A tyrosine on a strand of the target, a PqqD family protein, lies at the heart of this site, offering its backbone for pairing and its ring for packing. The binder is a 73-residue minibinder.

Target: MKTKKAPSKKDDFLKRIPKATKEFLFKPNVYLRKGRGVESGVIVNLNTGRYYTINPTGEKIWLAINGKRTVYIIASMIAKHFSVPKDRVLQDVLSVMQTFEKAGLIRWQVKR

Starting binder: SLNVRSGTMSELVERYEEALPDSNEEIKSLLRRLKRLAERIDASPPDQKAEREELTKELEAVMDEAEAIDAAQ

In silico complex, binder last:
Amino acid sequence: MKTKKAPSKKDDFLKRIPKATKEFLFKPNVYLRKGRGVESGVIVNLNTGRYYTINPTGEKIWLAINGKRTVYIIASMIAKHFSVPKDRVLQDVLSVMQTFEKAGLIRWQVKR
Amino acid sequence: SLNVRSGTMSELVERYEEALPDSNEEIKSLLRRLKRLAERIDASPPDQKAEREELTKELEAVMDEAEAIDAAQ
């Protein structure tokens, strides 16, 4: 049983709802033969024209983003998909979301 | 965790060219088309979003074709 404690940056982040920008292109199943083991997709930010490669975990996280799910709910979905405890994937999901934000591929929905 | 590489569209095409140095002539032809499209995207001004979007969709179609041929090898 978790004890109640003051909100942290992590707790606030988990409540956020990511939404993909409208100006992107996503291409799954990109396997560059030399880098095959670590890449499974490419996302292009159409506003900047820059590409970003993602691995299979990042791809599943990207596909879970729908403008309605919180980061916490997405983490739960990823944990279920890979059959691991939520605590095991939370750091990866937070890291992926930060990367998407820095790349301009997501924005955060404002409640209201 | 996520291991992200990033770059311009021209740099993405260079990675394709490096990954498939001995590709067949059909793939090589598609890579030349990709390069021309990527160069146009990279040269497009930021305020020409409709043009950039159109070129990027065309590039996606060529990428799909090249990857389908490569996967069939």

That tyrosine is the target's Y51. The binder lays a short strand alongside it, while its first and third helices cover neighboring hydrophobic side chains. Every structure and outcome here is a computer prediction, not a measurement. Each variant is compared with its parent, the best design so far.

## Positions 6, 12, 16 and 49

Take S to L at position 6, L to F at 12, Y to E at 16 and K to Y at 49. The old residues contact the target's Y52, Y51, V30 and L32, and N47, respectively. Does predicted binding rise?

It doesn't; it falls sharply. The model cannot place this variant reliably, so no single mutation can be blamed.

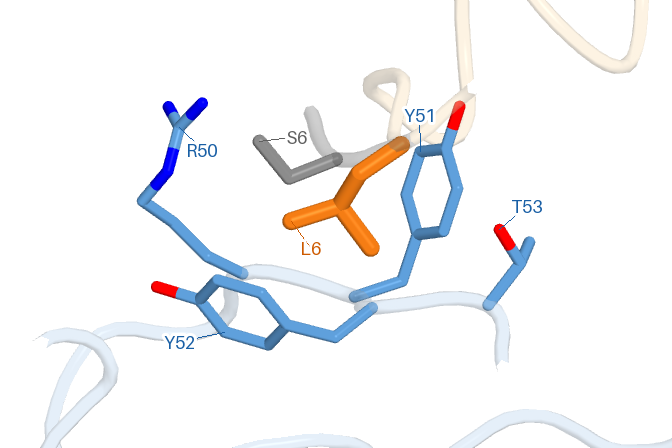
S to L at position 6 near target Y51 and Y52, with the old side chain gray, the new orange and target residues blue. In every panel, a dashed line is a polar contact in that particular model; the text counts only contacts that most of the models share.

## Position 12

L12 rests against target Y51. Is L to I at position 12 a predicted gain, loss or wash?

A loss. I12 touches target V42, Y51 and T53, but the binder's L2 and M9 leave target V96 and V44. Branching nearer the backbone may alter how the helix sits.

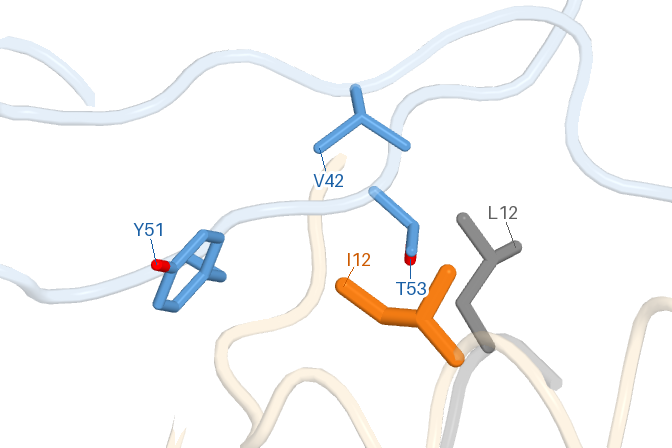
L to I at position 12, with target V42, Y51 and T53.

## Positions 7, 19, 57 and 64

G7 pairs with target Y51, A19 packs against L32, K57 grazes L25 and D64 forms a salt bridge with K27. What is the predicted outcome of G to E at position 7, A to D at 19, K to I at 57 and D to W at 64?

A reduction. E7 keeps the pairing and D19 makes a backbone hydrogen bond to target R33, but the binder shifts, losing the salt bridge and packing on target V44, Y51 and V96.

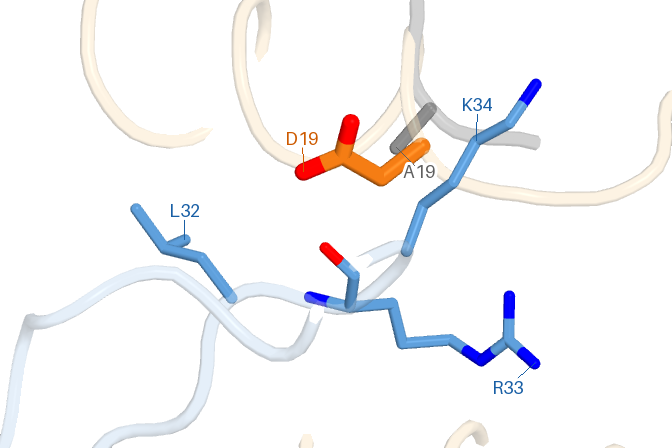
A to D at position 19, with target L32, R33 and K34.

## Positions 1, 5, 8 and 16

Consider S to E at position 1, R to Y at 5, T to V at 8 and Y to I at 16. S1 hydrogen-bonds to target N55, R5 engages E39 and T53, T8 brushes Y51, and Y16 covers V30 and L32. What is the net effect?

A large predicted loss, with no dependable pose. Removing R5's charge or Y16's ring could each contribute.

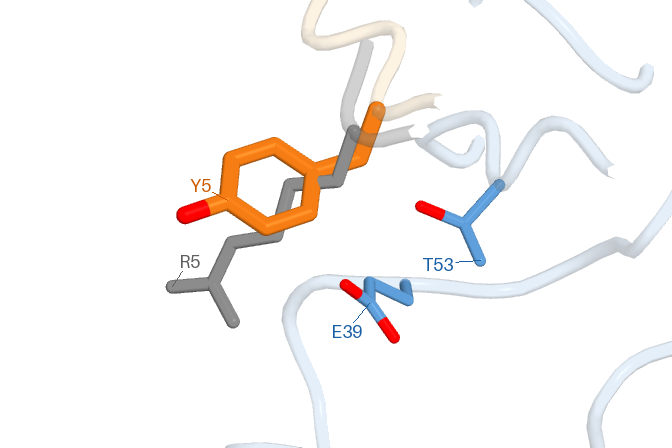
R to Y at position 5, with target E39 and T53.

## Position 57

K57, on the third helix, only grazes target L25. Would K to R at position 57 hurt predicted binding?

No, it helps. R57 packs against L25, and the binder's E67 gains target Y31, though A19 leaves target L32. Arginine's longer, flat-ended side chain probably covers the leucine better. This variant becomes the parent.

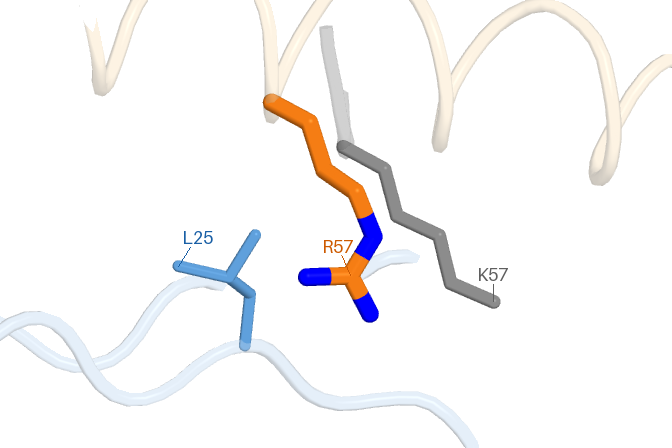
K to R at position 57, with target L25.

## Positions 2, 6, 19 and 53

L2, S6 and E53 pack against target V96, Y52 and L46, while A19 skims K34. Do L to I at position 2, S to A at 6, A to K at 19 and E to L at 53 reduce affinity?

Yes, predicted affinity drops steeply. A6 and L53 keep their partners and K19 finds target Y31, but I2 leaves V96 and the binder's R5 loses a hydrogen bond to target T53. A loosened N-terminal segment may be responsible.

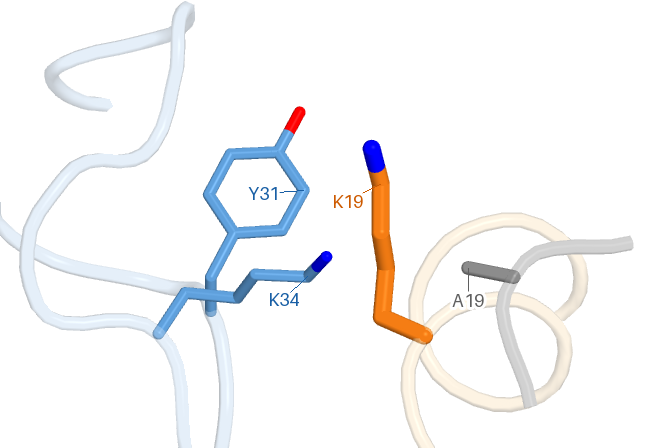
A to K at position 19, with target Y31 and K34.

## Positions 2, 6, 7 and 15

Try L to W at position 2, S to L at 6, G to D at 7 and R to M at 15. The old residues meet target V96, Y52, Y51, and L32 and E39, respectively. Is binding expected to strengthen?

No, the prediction is far weaker, and no reliable pose emerges. Larger side chains may crowd the paired strands.

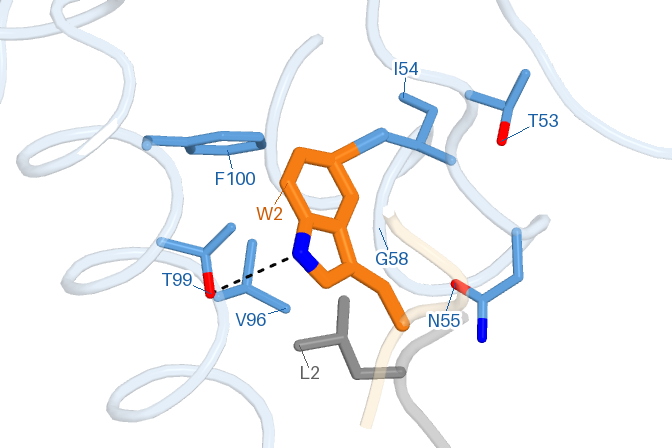
L to W at position 2, with target I54, V96 and T99.

## Positions 2, 7, 8 and 49

L2 touches target V96, G7 pairs with Y51, T8 brushes R50 and K49 hydrogen-bonds to N47. Gain, loss or wash for L to V at position 2, G to D at 7, T to D at 8 and K to R at 49?

A heavy predicted loss, with the placement uncertain. Aspartate suits strands poorly, which may matter at position 7, though nothing isolates it.

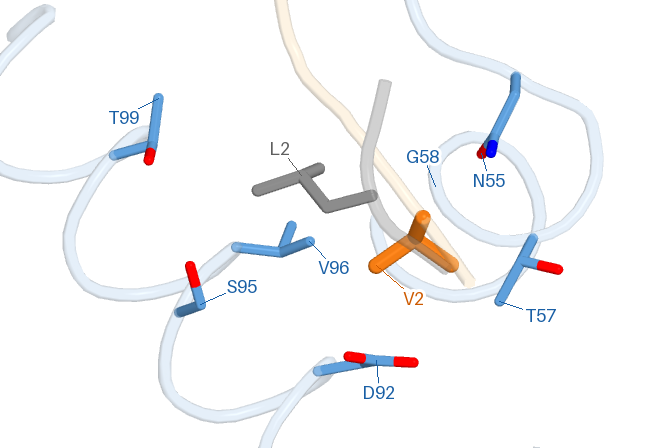
L to V at position 2, with target V96 and T99.

## Position 15

R15 lies against target L32 and forms a salt bridge with E39. What does R to T at position 15 do to predicted binding?

There is no meaningful shift. T15 only skims target Y31 and R36, but the binder's R5 takes over E39, perhaps compensating. The parent stays.

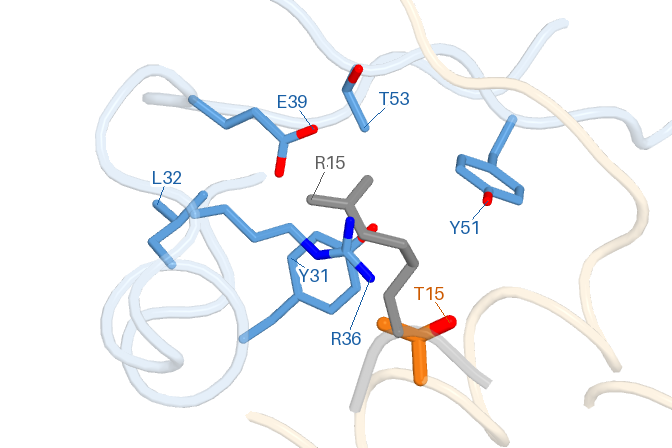
R to T at position 15, with target Y31, L32, R36 and E39.

## Positions 4, 49, 67 and 71

V4 packs against target Y52 and T99, K49 bonds to N47, E67 engages V30, Y31 and R33, and A71 grazes R33. What is the net effect of V to I at position 4, K to R at 49, E to R at 67 and A to P at 71?

A large predicted loss. I4 adds target I54 and R49 pairs with E23, but R67 scarcely reaches the target. Reversing the charge beside target R33 is a plausible cost, as is proline in a helix.

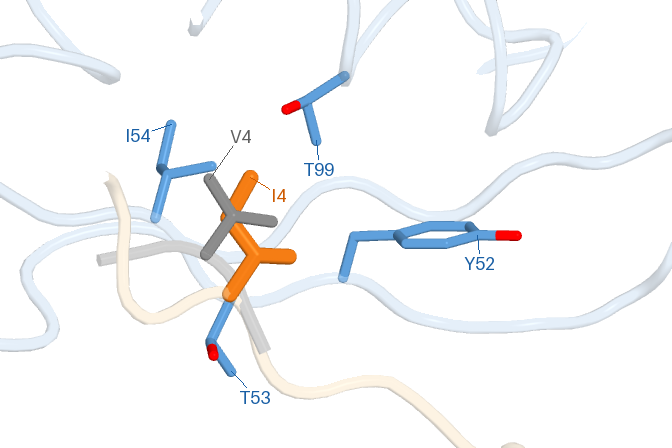
V to I at position 4, with target Y52, I54 and T99.

## Positions 2, 19, 41 and 67

L2 touches target V96, A19 and I41 graze K34 and G49, and E67 engages V30, Y31 and R33. Would L to I at position 2, A to V at 19, I to A at 41 and E to L at 67 hurt?

Yes, predicted binding suffers badly. I2 keeps V96 and V19 reaches target L32, but L67 retains only Y31. The lost salt bridge to R33 may matter, or A41 may leave the binder less well packed.

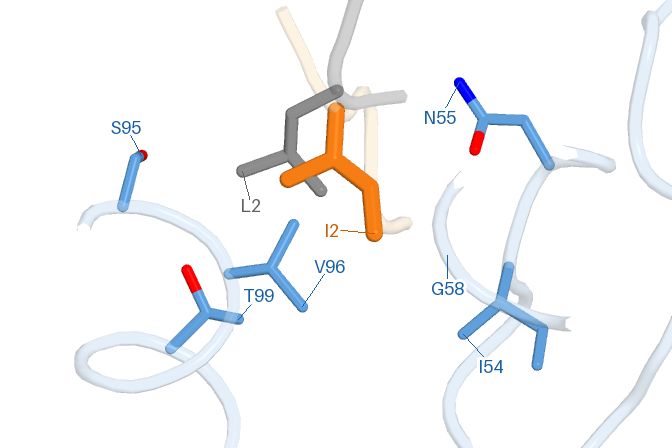
L to I at position 2, with target I54, V96 and T99.

## Position 12 with valine

L12 sits against target Y51 in the starting design. Does L to V at position 12 reduce affinity?

Yes, predicted affinity falls greatly. V12 packs on target V42 instead, the binder shifts, and contacts with target V96 and V44 disappear. As with isoleucine, early branching seems a poor fit.

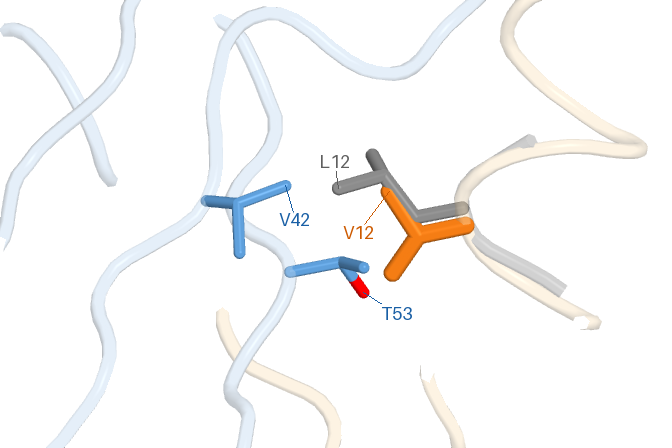
L to V at position 12, with target V42 and T53.

## Positions 7, 8, 60 and 67

Take G to E at position 7, T to W at 8, and E to W at both 60 and 67. The old residues meet target Y51, R50, K27, and V30 through R33, respectively. Does predicted binding rise?

No, it drops markedly. W60 spreads over target K27, V42 and V44, but the binder's R5 loses its backbone bonds to target T53, and W67 keeps only Y31. Added packing apparently cannot offset those losses.

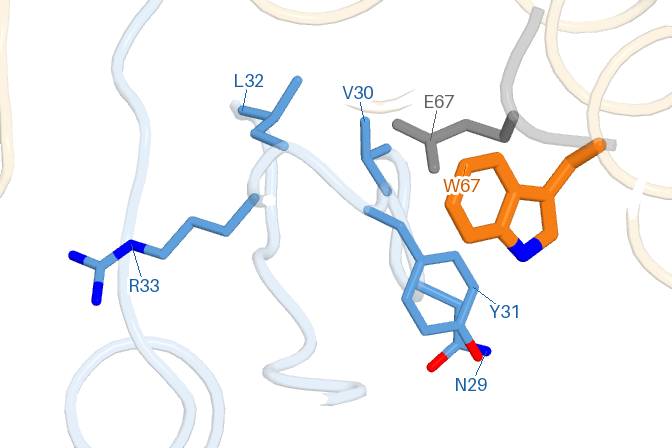
E to W at position 67, with target V30, Y31 and R33.

## Positions 1, 16, 19 and 57

S1 bonds to target N55, Y16 and R57 pack on L32 and L25, and A19 skims K34. Gain, loss or wash for S to Q at position 1, Y to M at 16, A to Q at 19 and R to M at 57?

A large predicted loss. Q19 finds target Y31, but Q1 and M16 make no lasting contact and M57 just brushes L25. Thinner coverage of both target leucines is a likely contributor.

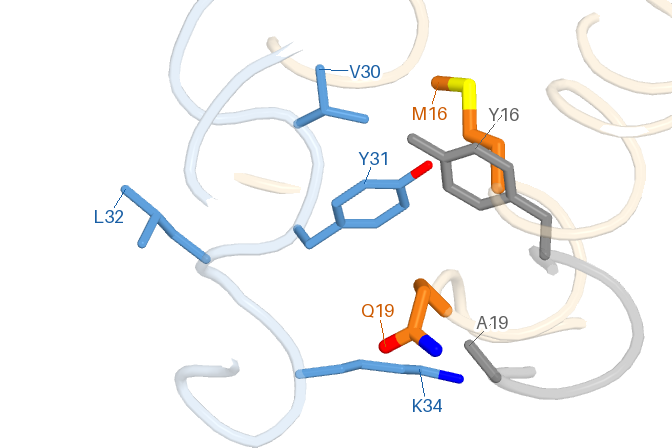
A to Q at position 19 and Y to M at 16, with target Y31, L32 and K34.

## Position 1

S1 makes a backbone hydrogen bond to target N55. What is the predicted outcome of S to V at position 1?

A reduction. V1 bonds through its backbone to target D92 instead. That exchange does not clearly explain the decline.

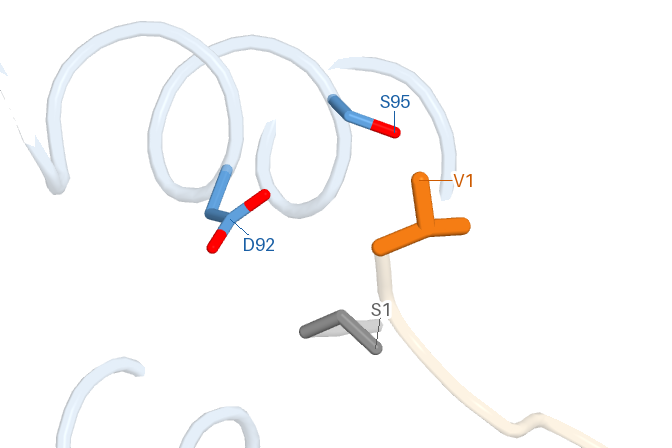
S to V at position 1, with target D92 and S95.

## Position 9

M9 packs against target V44. What is the net effect of M to F at position 9?

A large predicted loss, with no trustworthy pose. A rigid ring probably cannot fit where flexible methionine does.

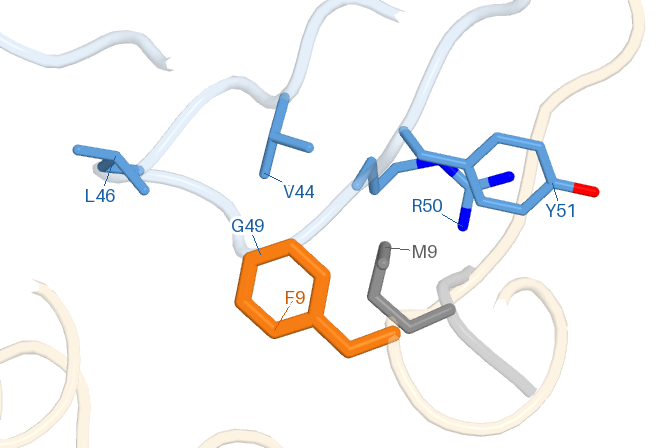
M to F at position 9, with target V44, L46 and Y51.

## Position 7

G7 pairs backbone to backbone with target Y51. Would G to F at position 7 hurt?

Yes, predicted binding suffers greatly, and the model settles on no convincing placement. Glutamate could keep this pairing, albeit in poorer variants, so a bulky ring may simply lack room.

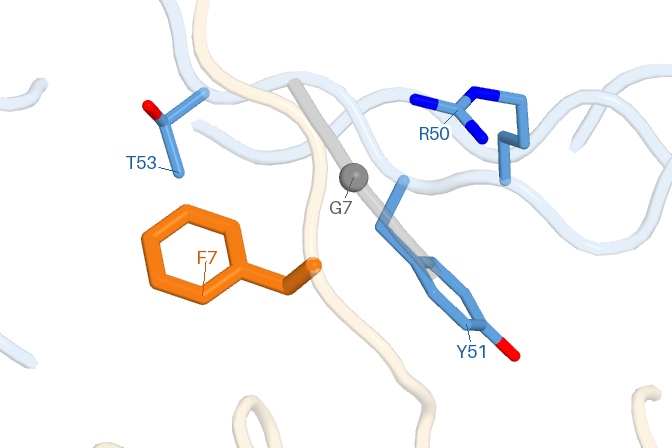
G to F at position 7, with target R50, Y51 and T53.

## Positions 8, 16, 45 and 60

T8 brushes target R50 and Y51, Y16 packs on L32, P45 has no lasting contact, and E60 lies against K27. Do T to P at position 8, Y to F at 16, P to G at 45 and E to F at 60 reduce affinity?

No, predicted affinity increases, and all are carried forward. F60 covers target L25, K27 and V44, while P8 and F16 touch only lightly and G45 stays clear. The binder's E11 and R15 gain target Y51, and L12 gains L32. The ring at 60 suits this hydrophobic patch, but the credit cannot be divided.

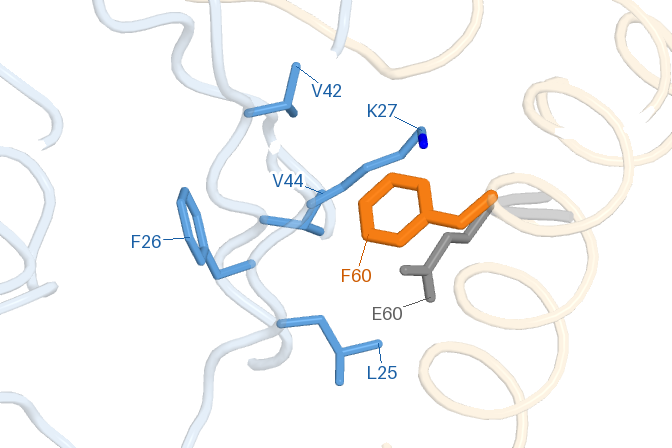
E to F at position 60, with target L25, K27 and V44.

## What the target wants

The best design overall is this one: SLNVRSGPMSELVERFEEALPDSNEEIKSLLRRLKRLAERIDASGPDQKAEREELTRELFAVMDEAEAIDAAQ

It carries P8, F16, G45, R57 and F60, and is predicted to bind far better than the start, with a confidently modelled interface.

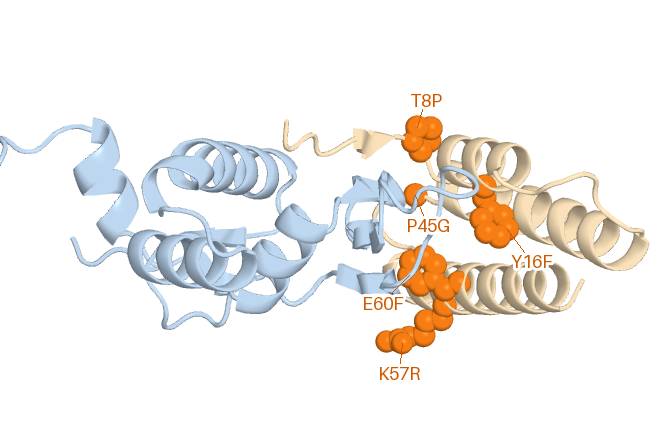
The final complex, target pale blue and binder pale orange, with changed side chains as orange spheres.

The predictions favor a binder strand that pairs with target Y51 and T53 through G7 and R5, with L2 and V4 covering target V96, Y52 and T99. On the first helix, they favor flexible methionine at 9 against target V44 and leucine at 12 against L32, V42 and Y51, while R15 appears replaceable. On the third, they favor arginine at 57 over target L25. The best design also places phenylalanine at 60 over target L25, K27 and V44, and keeps acidic D64 beside K27.

They disfavor phenylalanine at 7 or 9, isoleucine or valine at 12, and valine at 1. Less certainly, since these mutations came only in groups, they argue against replacing L2 or E67, or removing the ring at 16.